The ribosomal silencing factor RsfS poses a mixed chemical problem. The site in question sets leucines and aromatic rings among charged side chains, so a binder has to cover greasy surface without burying charges that have no partner. Our binder is a nanobody, with three loops (CDR1, CDR2 and CDR3) on a supporting framework. All structures and binding changes here are computed predictions, not laboratory observations.

Target: MHIDALKTLVLDALEELKARDIAVLDVSRLTSVTDLMVVASGTSNRHLAALSDKVIQAAKEQGVPPLGVEGEAGADWVLVDLGDLVVHIMLPETRELYDLERLWADLPTDGVALEEEAHGAS

Starting nanobody: QVQLVESGGGLVQSGDSLRLSCTASGRSISSFTTGWYRQAPGKRRELVADIQINGNIYYADSVKGRFTISRDNTKDTVYLQMNSLKPEDTAVYYCNALDFFSGEAYWGKGTQVTVSS

Structure prediction before any mutation:
């Protein structure tokens, strides 16, 4: 699957279940582990679980089974590894604590969009 | 699994220096973004400084110019040199090792730093 199609699949899944503050970061120039990192917030531990399950199900239906999933029930941070794209779903407090976006603050955002990409960013 | 043990905290006077150490066991610290967070009474835990996997270093604005983070991969140890300490630096300081690509986060138990005026 092309990375753009994979990105769209993930964004659609997150938006369907009302994830907040979706950010897409191109990390391909900083690491060889993955190409895109998607960060989103959920409103509760149950919401994080629902969001991750939706992403996992959508990916499996398109023939991209996750390489790994981290975060137990009740976790405040869930990770879904889709290979070329890694999804982080976090409570807002946990997201603020780690400040994930600062690690890539100097990246050019070459058309990479926040939550708005699926709804009007371009 | 990774275990993190902090040391070097204590009670000092305003203007003094302290050096915190955090030693990791289990896996090499070179595999993580490693650094220091702090939590003052009644406040949320906040990032103080870290060294990213690519070697980039971050400092919170409140400590820039006073604190220096360093890492010794041969000893699996991260250091925080704290100079010109102020009472507002009083907090429990926690070592952290973080892998954003696997979602792993490890925390030390913390070491108390108290700066009297």
């Amino acid at each position: 699957m092309h990375i753009d199609a994979l990105k769209t699949l993930v964004l659609d899944a997150l938006e369907e279940l009302k994830a907040r503050d979706i950010a897409v970061l191109d990390v391909s120039r900083l690491t060889s582990v993955t190409d895109l990192m998607v960060v989103a917030s959920g409103t509760s531990n149950r919401h994080l679980a629902a969001l991750s399950d939706k992403v996992i199900q959508a990916a499996k239906e398109q023939g991209v089974p996750p390489l790994g999933v981290e975060g137990e029930a009740g976790a405040d941070w869930v990770l879904v590894d889709l290979g070329d794209l890694v999804v982080h779903i976090m409570l807002p407090e946990t997201r603020e604590l780690y400040d994930l976006e600062r690690l890539w603050a100097d990246l050019p955002t070459d058309g990479v969009a926040l939550e708005e990409e699926a709804h009007g960013a371009s | 699994q990774v275990q993190l043990v902090e040391s070097g905290g204590g009670l000092v006077q305003s203007g003094d220096s302290l050096r915190l150490s955090c030693t990791a066991s289990g896996r090499s610290i070179s595999s993580f973004t490693t650094g220091w967070y702090r939590q003052a009474p009644g406040k949320r835990r906040e990032l103080v400084a870290d060294i990213q996997i690519n070697g980039n270093i971050y400092y919170a604005d409140s400590v820039k110019g006073r604190f220096t983070i360093s890492r010794d991969n041969t000893k699996d140890t991260v250091y925080l040199q704290m100079n010109s300490l102020k009472p507002e630096d009083t907090a429990v300081y926690y070592c952290n090792a973080l892998d954003f690509f696997s979602g792993e986060a490890y925390w030390g138990k913390g070491t108390q730093v108290t700066v009297s005026s």

Numbering is sequential along each chain, not by an antibody scheme, and residues belong to the binder unless marked as the target's. Each design is built on the running best and compared with it, and only improvements carry forward.

## Design 1: Q52L, N96M, F100S

In CDR2, Q52 rests on target L103. In CDR3, N96 grazes target Y98, while F100 packs against target W77, L100, L103 and W104 and makes a backbone hydrogen bond to target H88. How do these replacements affect affinity?

Result: Predicted affinity decreases, and no reliable pose emerges. Trading a well-packed ring for small, polar serine is a plausible cause, though the other replacements may contribute.

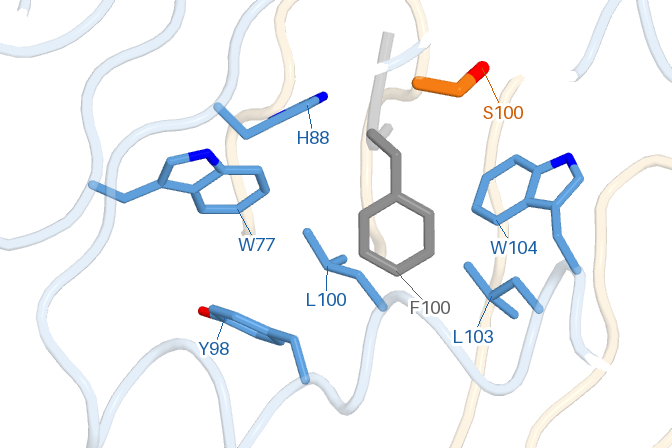
F100S laid onto the earlier pose, with the old side chain gray, the new one orange and target residues, including W77 and L103, blue. Dashes in these pictures mark polar contacts in a single prediction; the text counts only contacts that most of the models share.

## Design 2: N54K, F100W, S102R, G103A

F100 sits in its hydrophobic patch, while the others make only glancing contacts: CDR2's N54 with target L30, CDR3's S102 with target E70 and L79, and G103 with target W77 and L79. Do these replacements reduce affinity?

Result: No, they are predicted to raise it, and all four carry forward. W100 packs against target V27, M37, W77 and L103, K54 against target L30, and A103 against target W77 and L79. R102 remains peripheral. Fuller packing probably helps, but no single replacement can claim the gain.

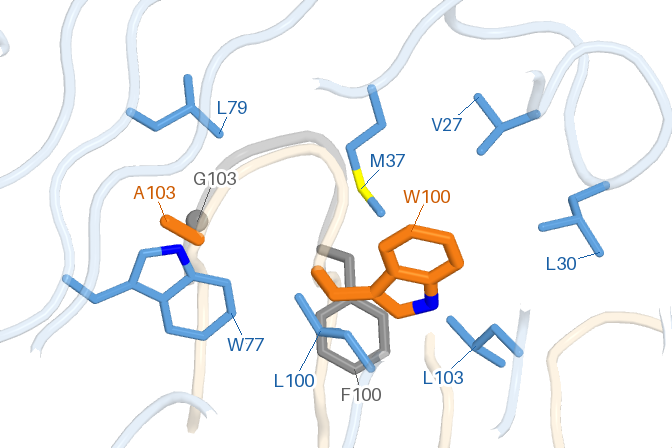
F100W and G103A with target V27, M37, W77, L79 and L103.

## Design 3: N56G

N56, in CDR2, has no lasting contact with the target. Should we worry that glycine here might wreck binding?

Result: No, modelled binding seems unaffected. Glycine makes no steady contact either, so there was probably little to lose. Design 2 remains the running best.

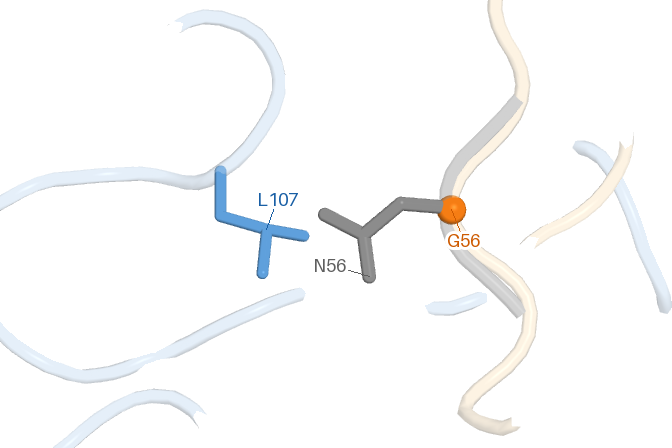
N56G near target L107, with the old binder laid onto the new pose.

## Design 4: Y58W

Y58, also in CDR2, only brushes target R102. Does tryptophan make a better, worse or equivalent binder?

Result: Equivalent, by prediction. The larger ring does lie against target R102, but that added contact brings no evident benefit, and Y58 stays.

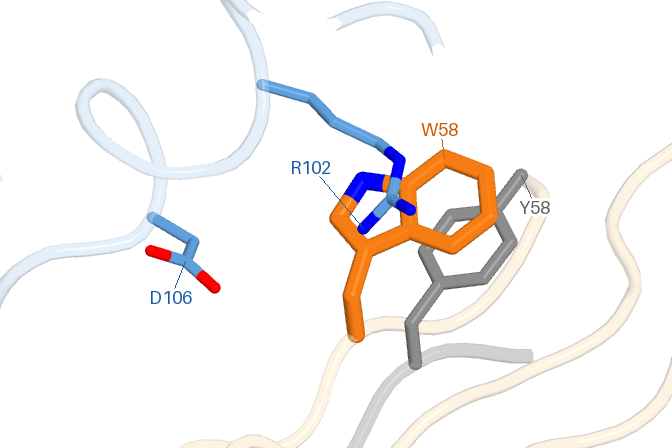
Y58W with target R102 and D106.

## Design 5: K54N, W100F, R102S

K54 leans on target L30, W100 contacts target V27, M37, W77 and L103, and R102 skims target E70 and L79. True or false: restoring their starting residues gives looser binding than the running best?

Result: True, computed binding is weaker. N54 hardly reaches target L30, and F100 gains target L100 but loses target V27 and M37. Evidently A103 alone cannot sustain design 2's improvement.

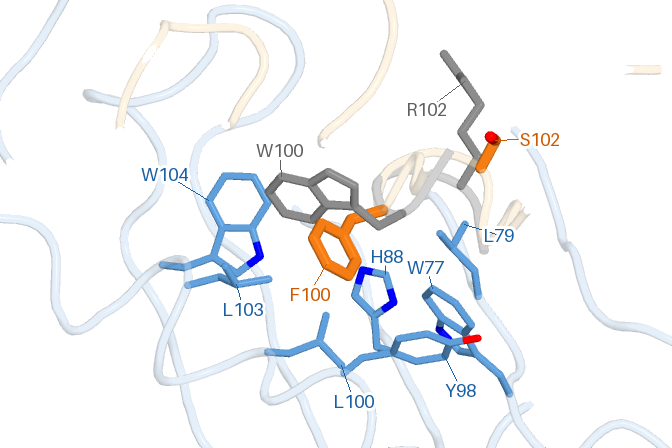
W100F and R102S with target W77, L79, L100 and L103.

## Design 6: N96D, F101I, R102Y

Within CDR3, F101 packs against target T31 and T34, while N96 lightly touches target Y98 and R102 skims target E70 and L79. Does this variant hold on more tightly?

Result: Seemingly not; its predicted grip loosens. I101 meets target T31 and V33, and Y102 also reaches target V33, but D96 has no steady partner and W100 loses target W77. That loss, or adding negative charge against an acidic target, may be responsible.

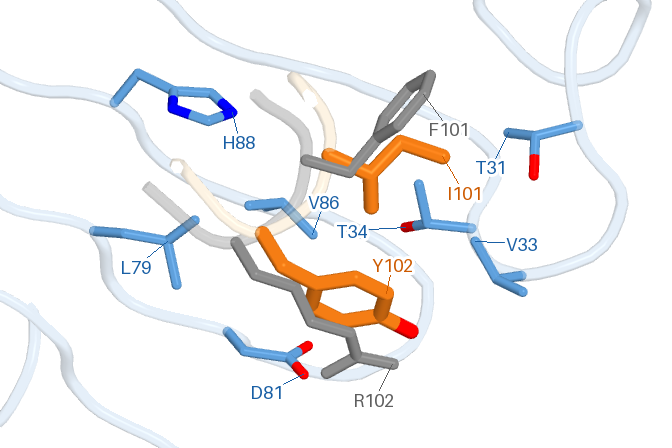
F101I and R102Y with target T31, V33, T34 and L79.

## Design 7: D50N, L98I, D99G, F101A

CDR2's D50 forms a salt bridge with target R102. In CDR3, L98 sits against target W77 and Y98, F101 against target T31 and T34, and D99 has no stable contact. What happens to affinity?

Result: Predicted affinity falls sharply, leaving no trustworthy pose. Removing a charge pair and an aromatic ring while loosening the loop may be too much at once.

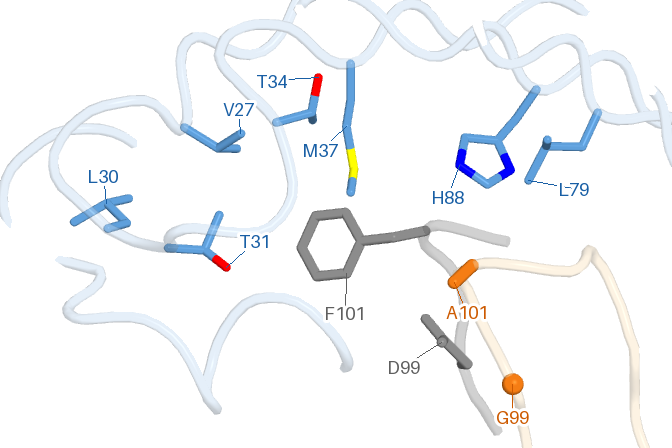
F101A and D99G with target L30, T31 and T34.

## Design 8: R102S, A103G

R102 lies just within reach of target E70 and L79, and A103 nestles against target W77 and L79. Does reverting both reduce affinity?

Result: Yes, the predicted drop is large, and the pose becomes uncertain. K54 and W100 are still present, so they appear to need support from this pair. Glycine may cost both packing and loop stiffness, although its effect is not isolated.

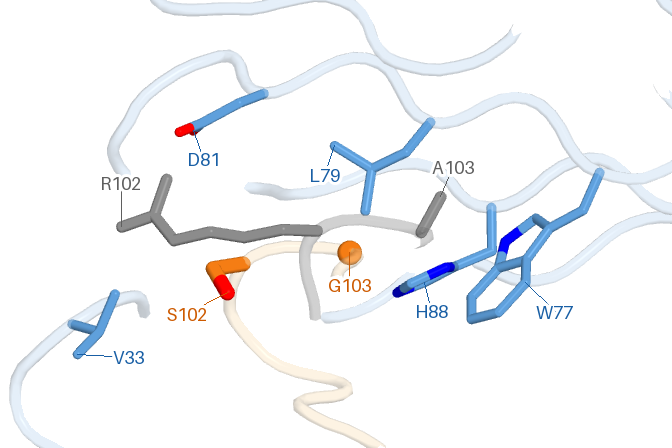
A103G and R102S with target W77, L79 and D81.

## Design 9: W100F, R102S

W100 spans target V27, M37, W77 and L103, and R102 grazes target E70 and L79. Is reverting these two, with K54 left in place, cause for concern?

Result: Yes, binding is predicted to worsen. F100 returns to its original packing partners without the hydrogen bond to target H88, while Q52 gains one to the backbone of target L103. Keeping K54 does not prevent the loss, which could stem from either replacement.

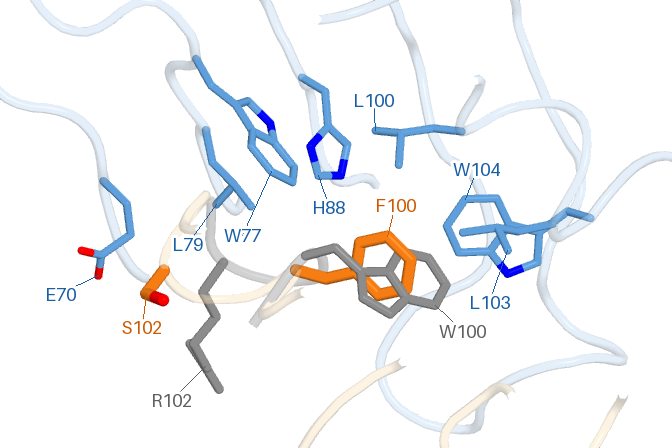
W100F and R102S with target E70, W77, H88 and W104.

## Design 10: D50Q, Y58R

Both CDR2 positions face target R102, D50 through its salt bridge and Y58 through a light touch. Better binder, worse or equivalent?

Result: A much worse binder in the model, with no dependable pose. One possible reason is that target R102 loses its negative partner just as another positive charge arrives nearby.

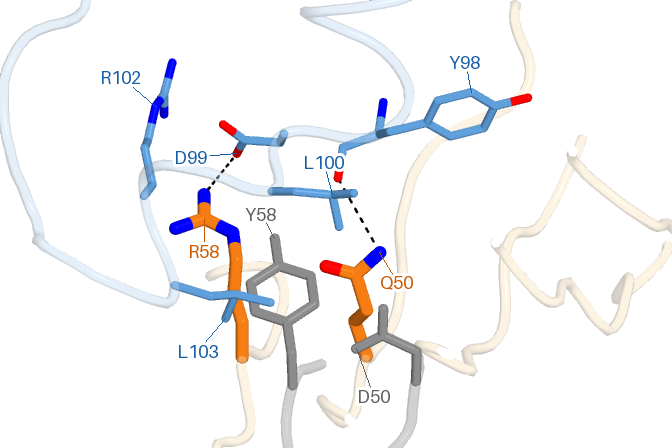
Y58R and D50Q with target Y98, D99, R102 and L103.

## Design 11: W100M, A103D

W100 and A103 share target W77, with W100 also covering target V27, M37 and L103, and A103 covering target L79. True or false: this variant binds less tightly?

Result: True, and by a wide predicted margin. The binder cannot be placed with confidence. Pressing a charged aspartate against hydrophobic residues is probably costly, and flexible methionine may add to the damage.

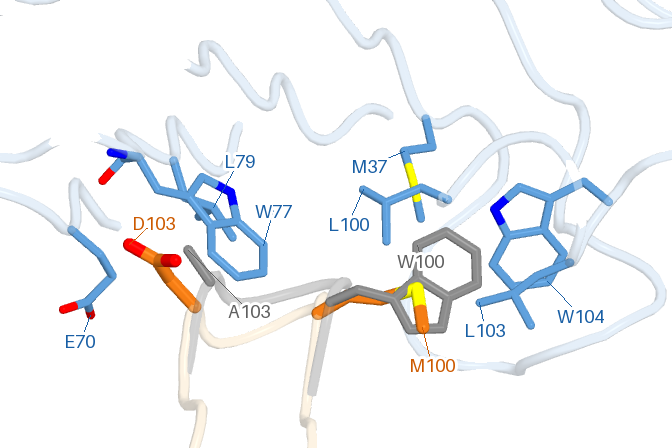
W100M and A103D with target M37, E70, W77 and L79.

## Design 12: Y58H, N96K, F101S

Y58 brushes target R102, N96 brushes target Y98, and F101 rests on target T31 and T34. Do these replacements tighten the hold?

Result: Seemingly not; the modelled grip loosens greatly, and no clear pose remains. As in design 7, position 101 loses its hydrophobic bulk, which suggests that bulk matters, though both designs carry other changes.

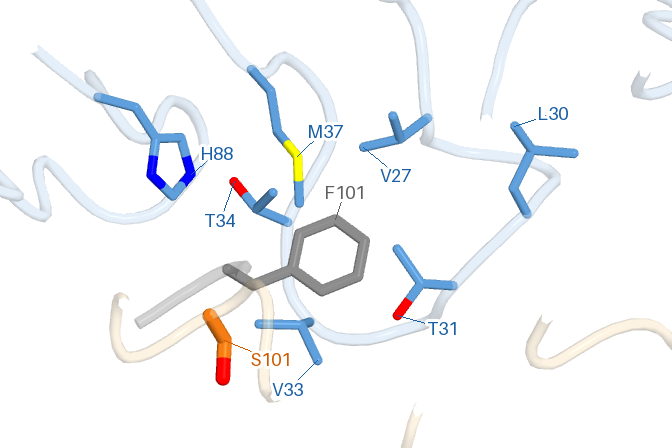
F101S with target T31, V33 and T34.

## Design 13: K54G, W100I

K54 contacts target L30, while W100 has its hydrophobic partners and a backbone hydrogen bond to target H88. What is the effect on affinity?

Result: No discernible effect is predicted. G54 loses contact, and I100 keeps only target W77 and L103. The missing contacts therefore look dispensable here, a warning against crediting design 2 to tryptophan's reach alone.

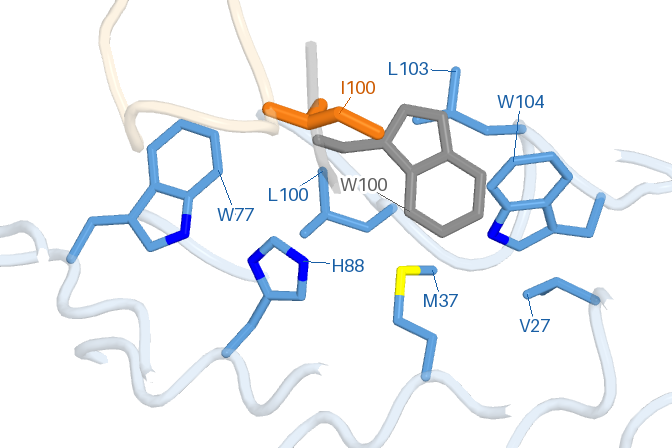
W100I with target V27, M37, W77 and L103.

## Design 14: K54G, L98I, W100F, R102S

K54 meets target L30, L98 lies on target W77 and Y98, W100 fills the neighboring hydrophobic patch, and R102 skims target E70 and L79. Does this combination lower affinity?

Result: Yes, computed affinity drops steeply, with no convincing pose. W100F and R102S already fare poorly together. L98I, also present in design 7, moves a branch closer to the backbone and may further spoil the fit.

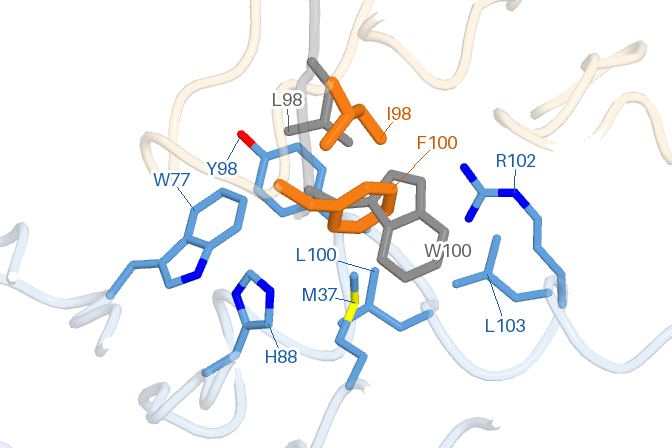
W100F and L98I with target M37, W77, Y98 and L103.

## Design 15: T33I, Y58G

T33, in CDR1, has no regular target partner, and Y58 only grazes target R102. Should we fear for binding?

Result: No, it is expected to improve, and this becomes the running best. I33 packs against target L103, a plausible hydrophobic gain, while G58 makes no steady contact. W100 picks up target V33 and W104, giving up target W77 and the hydrogen bond to target H88. Either replacement could drive the improvement.

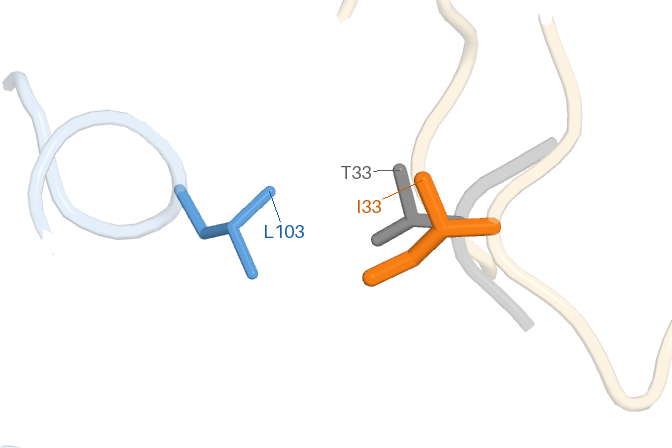
T33I with target L103.

## Design 16: D99T, F101V, R102K

F101 now lies against target V33 and V86. D99 just reaches target W77, and R102 still skims target E70 and L79. Is the variant better, worse or equivalent?

Result: Equivalent in the model, so design 15 stands. V101 keeps target V33, and T99 and K102 remain peripheral. K54 adds target E116, and W100 adds target T34 and H88. Preserving a hydrophobic residue at 101 and a positive charge at 102 may be enough.

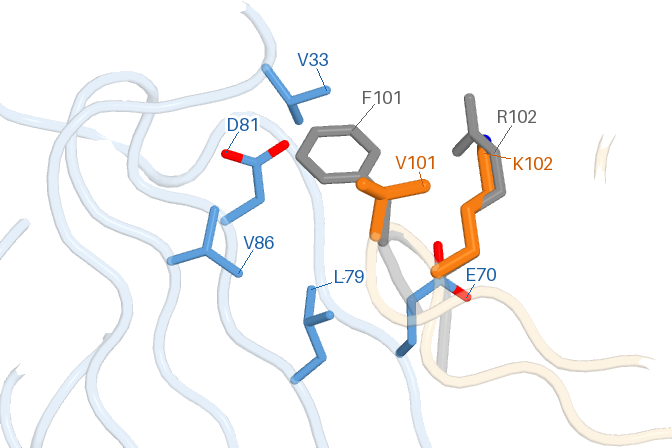
F101V and R102K with target V33, E70, L79 and V86.

## Design 17: D50R, I53P, D99S

D50 still pairs with target R102, its CDR2 neighbor I53 has no steady contact, and D99 brushes target W77. True or false: this variant binds less tightly than the running best?

Result: False; predicted binding is tighter, and all three replacements carry forward. The salt bridge goes, but R50 hydrogen-bonds to the backbone of target Y98 and D99 and packs against target L103. W100 gains target T34. Arginine's length and hydrogen-bond donors may offer what asparagine and glutamine could not, though each was tried with different companions.

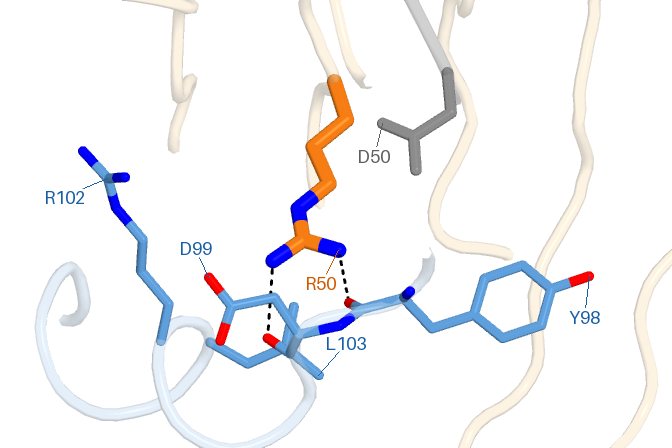
D50R with target Y98, D99, R102 and L103.

## Design 18: N56W, S99R, A103L

N56 now rests on target L107, S99 grazes target W77, and A103 sits against target W77 and L79. Do larger side chains hold the target more tightly?

Result: Seemingly not; the computed grip loosens. W56 keeps target L107 and R99 has no steady partner. L103 adds packing and a backbone hydrogen bond with target E70, R102 forms a salt bridge to that same glutamate, and W100 regains its bond to target H88. These contacts do not explain the loss.

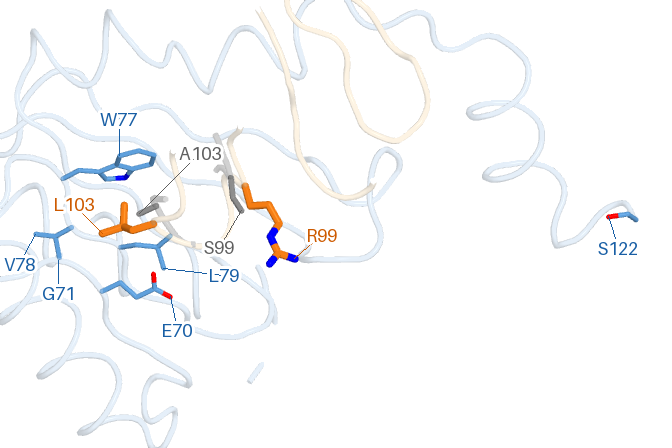
A103L and S99R with target E70, W77 and L79.

## Design 19: S99I

S99, in CDR3, makes only slight contact with target W77. How does isoleucine here affect affinity?

Result: Predicted affinity increases, and the replacement is kept. I99 has no steady target contact, and W100 loses target T34. However, target D106 gains a salt bridge from R50, a hydrogen bond from Q52 and packing from N56. The effect seems indirect, perhaps a change in loop shape that reseats the binder.

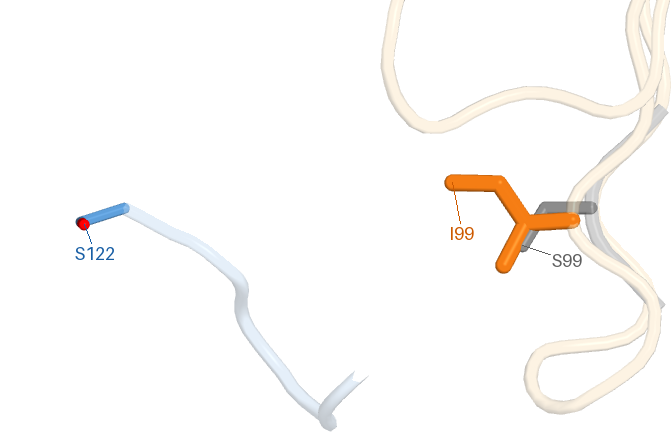
S99I with target S122.

## What this target wants

Design 19 is the overall best, predicted to bind far better than the start. It carries T33I, D50R, I53P, N54K, Y58G, D99I, F100W, S102R and G103A.

Final nanobody: QVQLVESGGGLVQSGDSLRLSCTASGRSISSFITGWYRQAPGKRRELVARIQPKGNIGYADSVKGRFTISRDNTKDTVYLQMNSLKPEDTAVYYCNALIWFRAEAYWGKGTQVTVSS

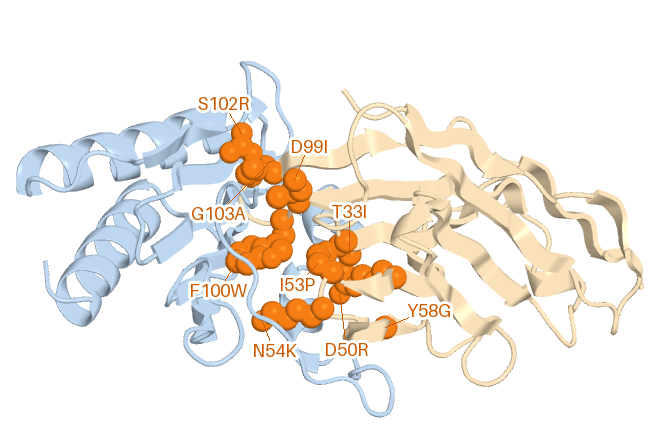
The final complex, with the target pale blue, the binder pale orange and side chains that differ from the start as orange spheres.

The predictions favor a hydrophobic CDR3: leucine at 98 against target W77 and Y98, a nonpolar residue at 101 against target V33, and small alanine at 103 against target W77 and L79. Tryptophan at 100 covers target V33, M37, H88, L103 and W104, although isoleucine is tolerated in one combination. A positive residue at 102 accompanies every improvement, despite making little contact.

Around that core, framework Y37, R45 and W107 cover target L97, and R44 pairs with target E93 and E96; none of these was varied. The favored design surrounds target L103 with hydrophobic I33 and long R50, and engages target D106 through polar R50, Q52 and N56. Isoleucine at 99 appears to help without a direct contact.

The predictions disfavor combinations that put serine at 100, alanine or serine at 101, an uncharged residue at 102, isoleucine at 98, or glycine, aspartate or leucine at 103, as well as those replacing N96. These warnings all come from grouped replacements, so individual blame is uncertain. Avoid adding bulk merely to make more contacts, since here extra contacts do not reliably mean tighter predicted binding.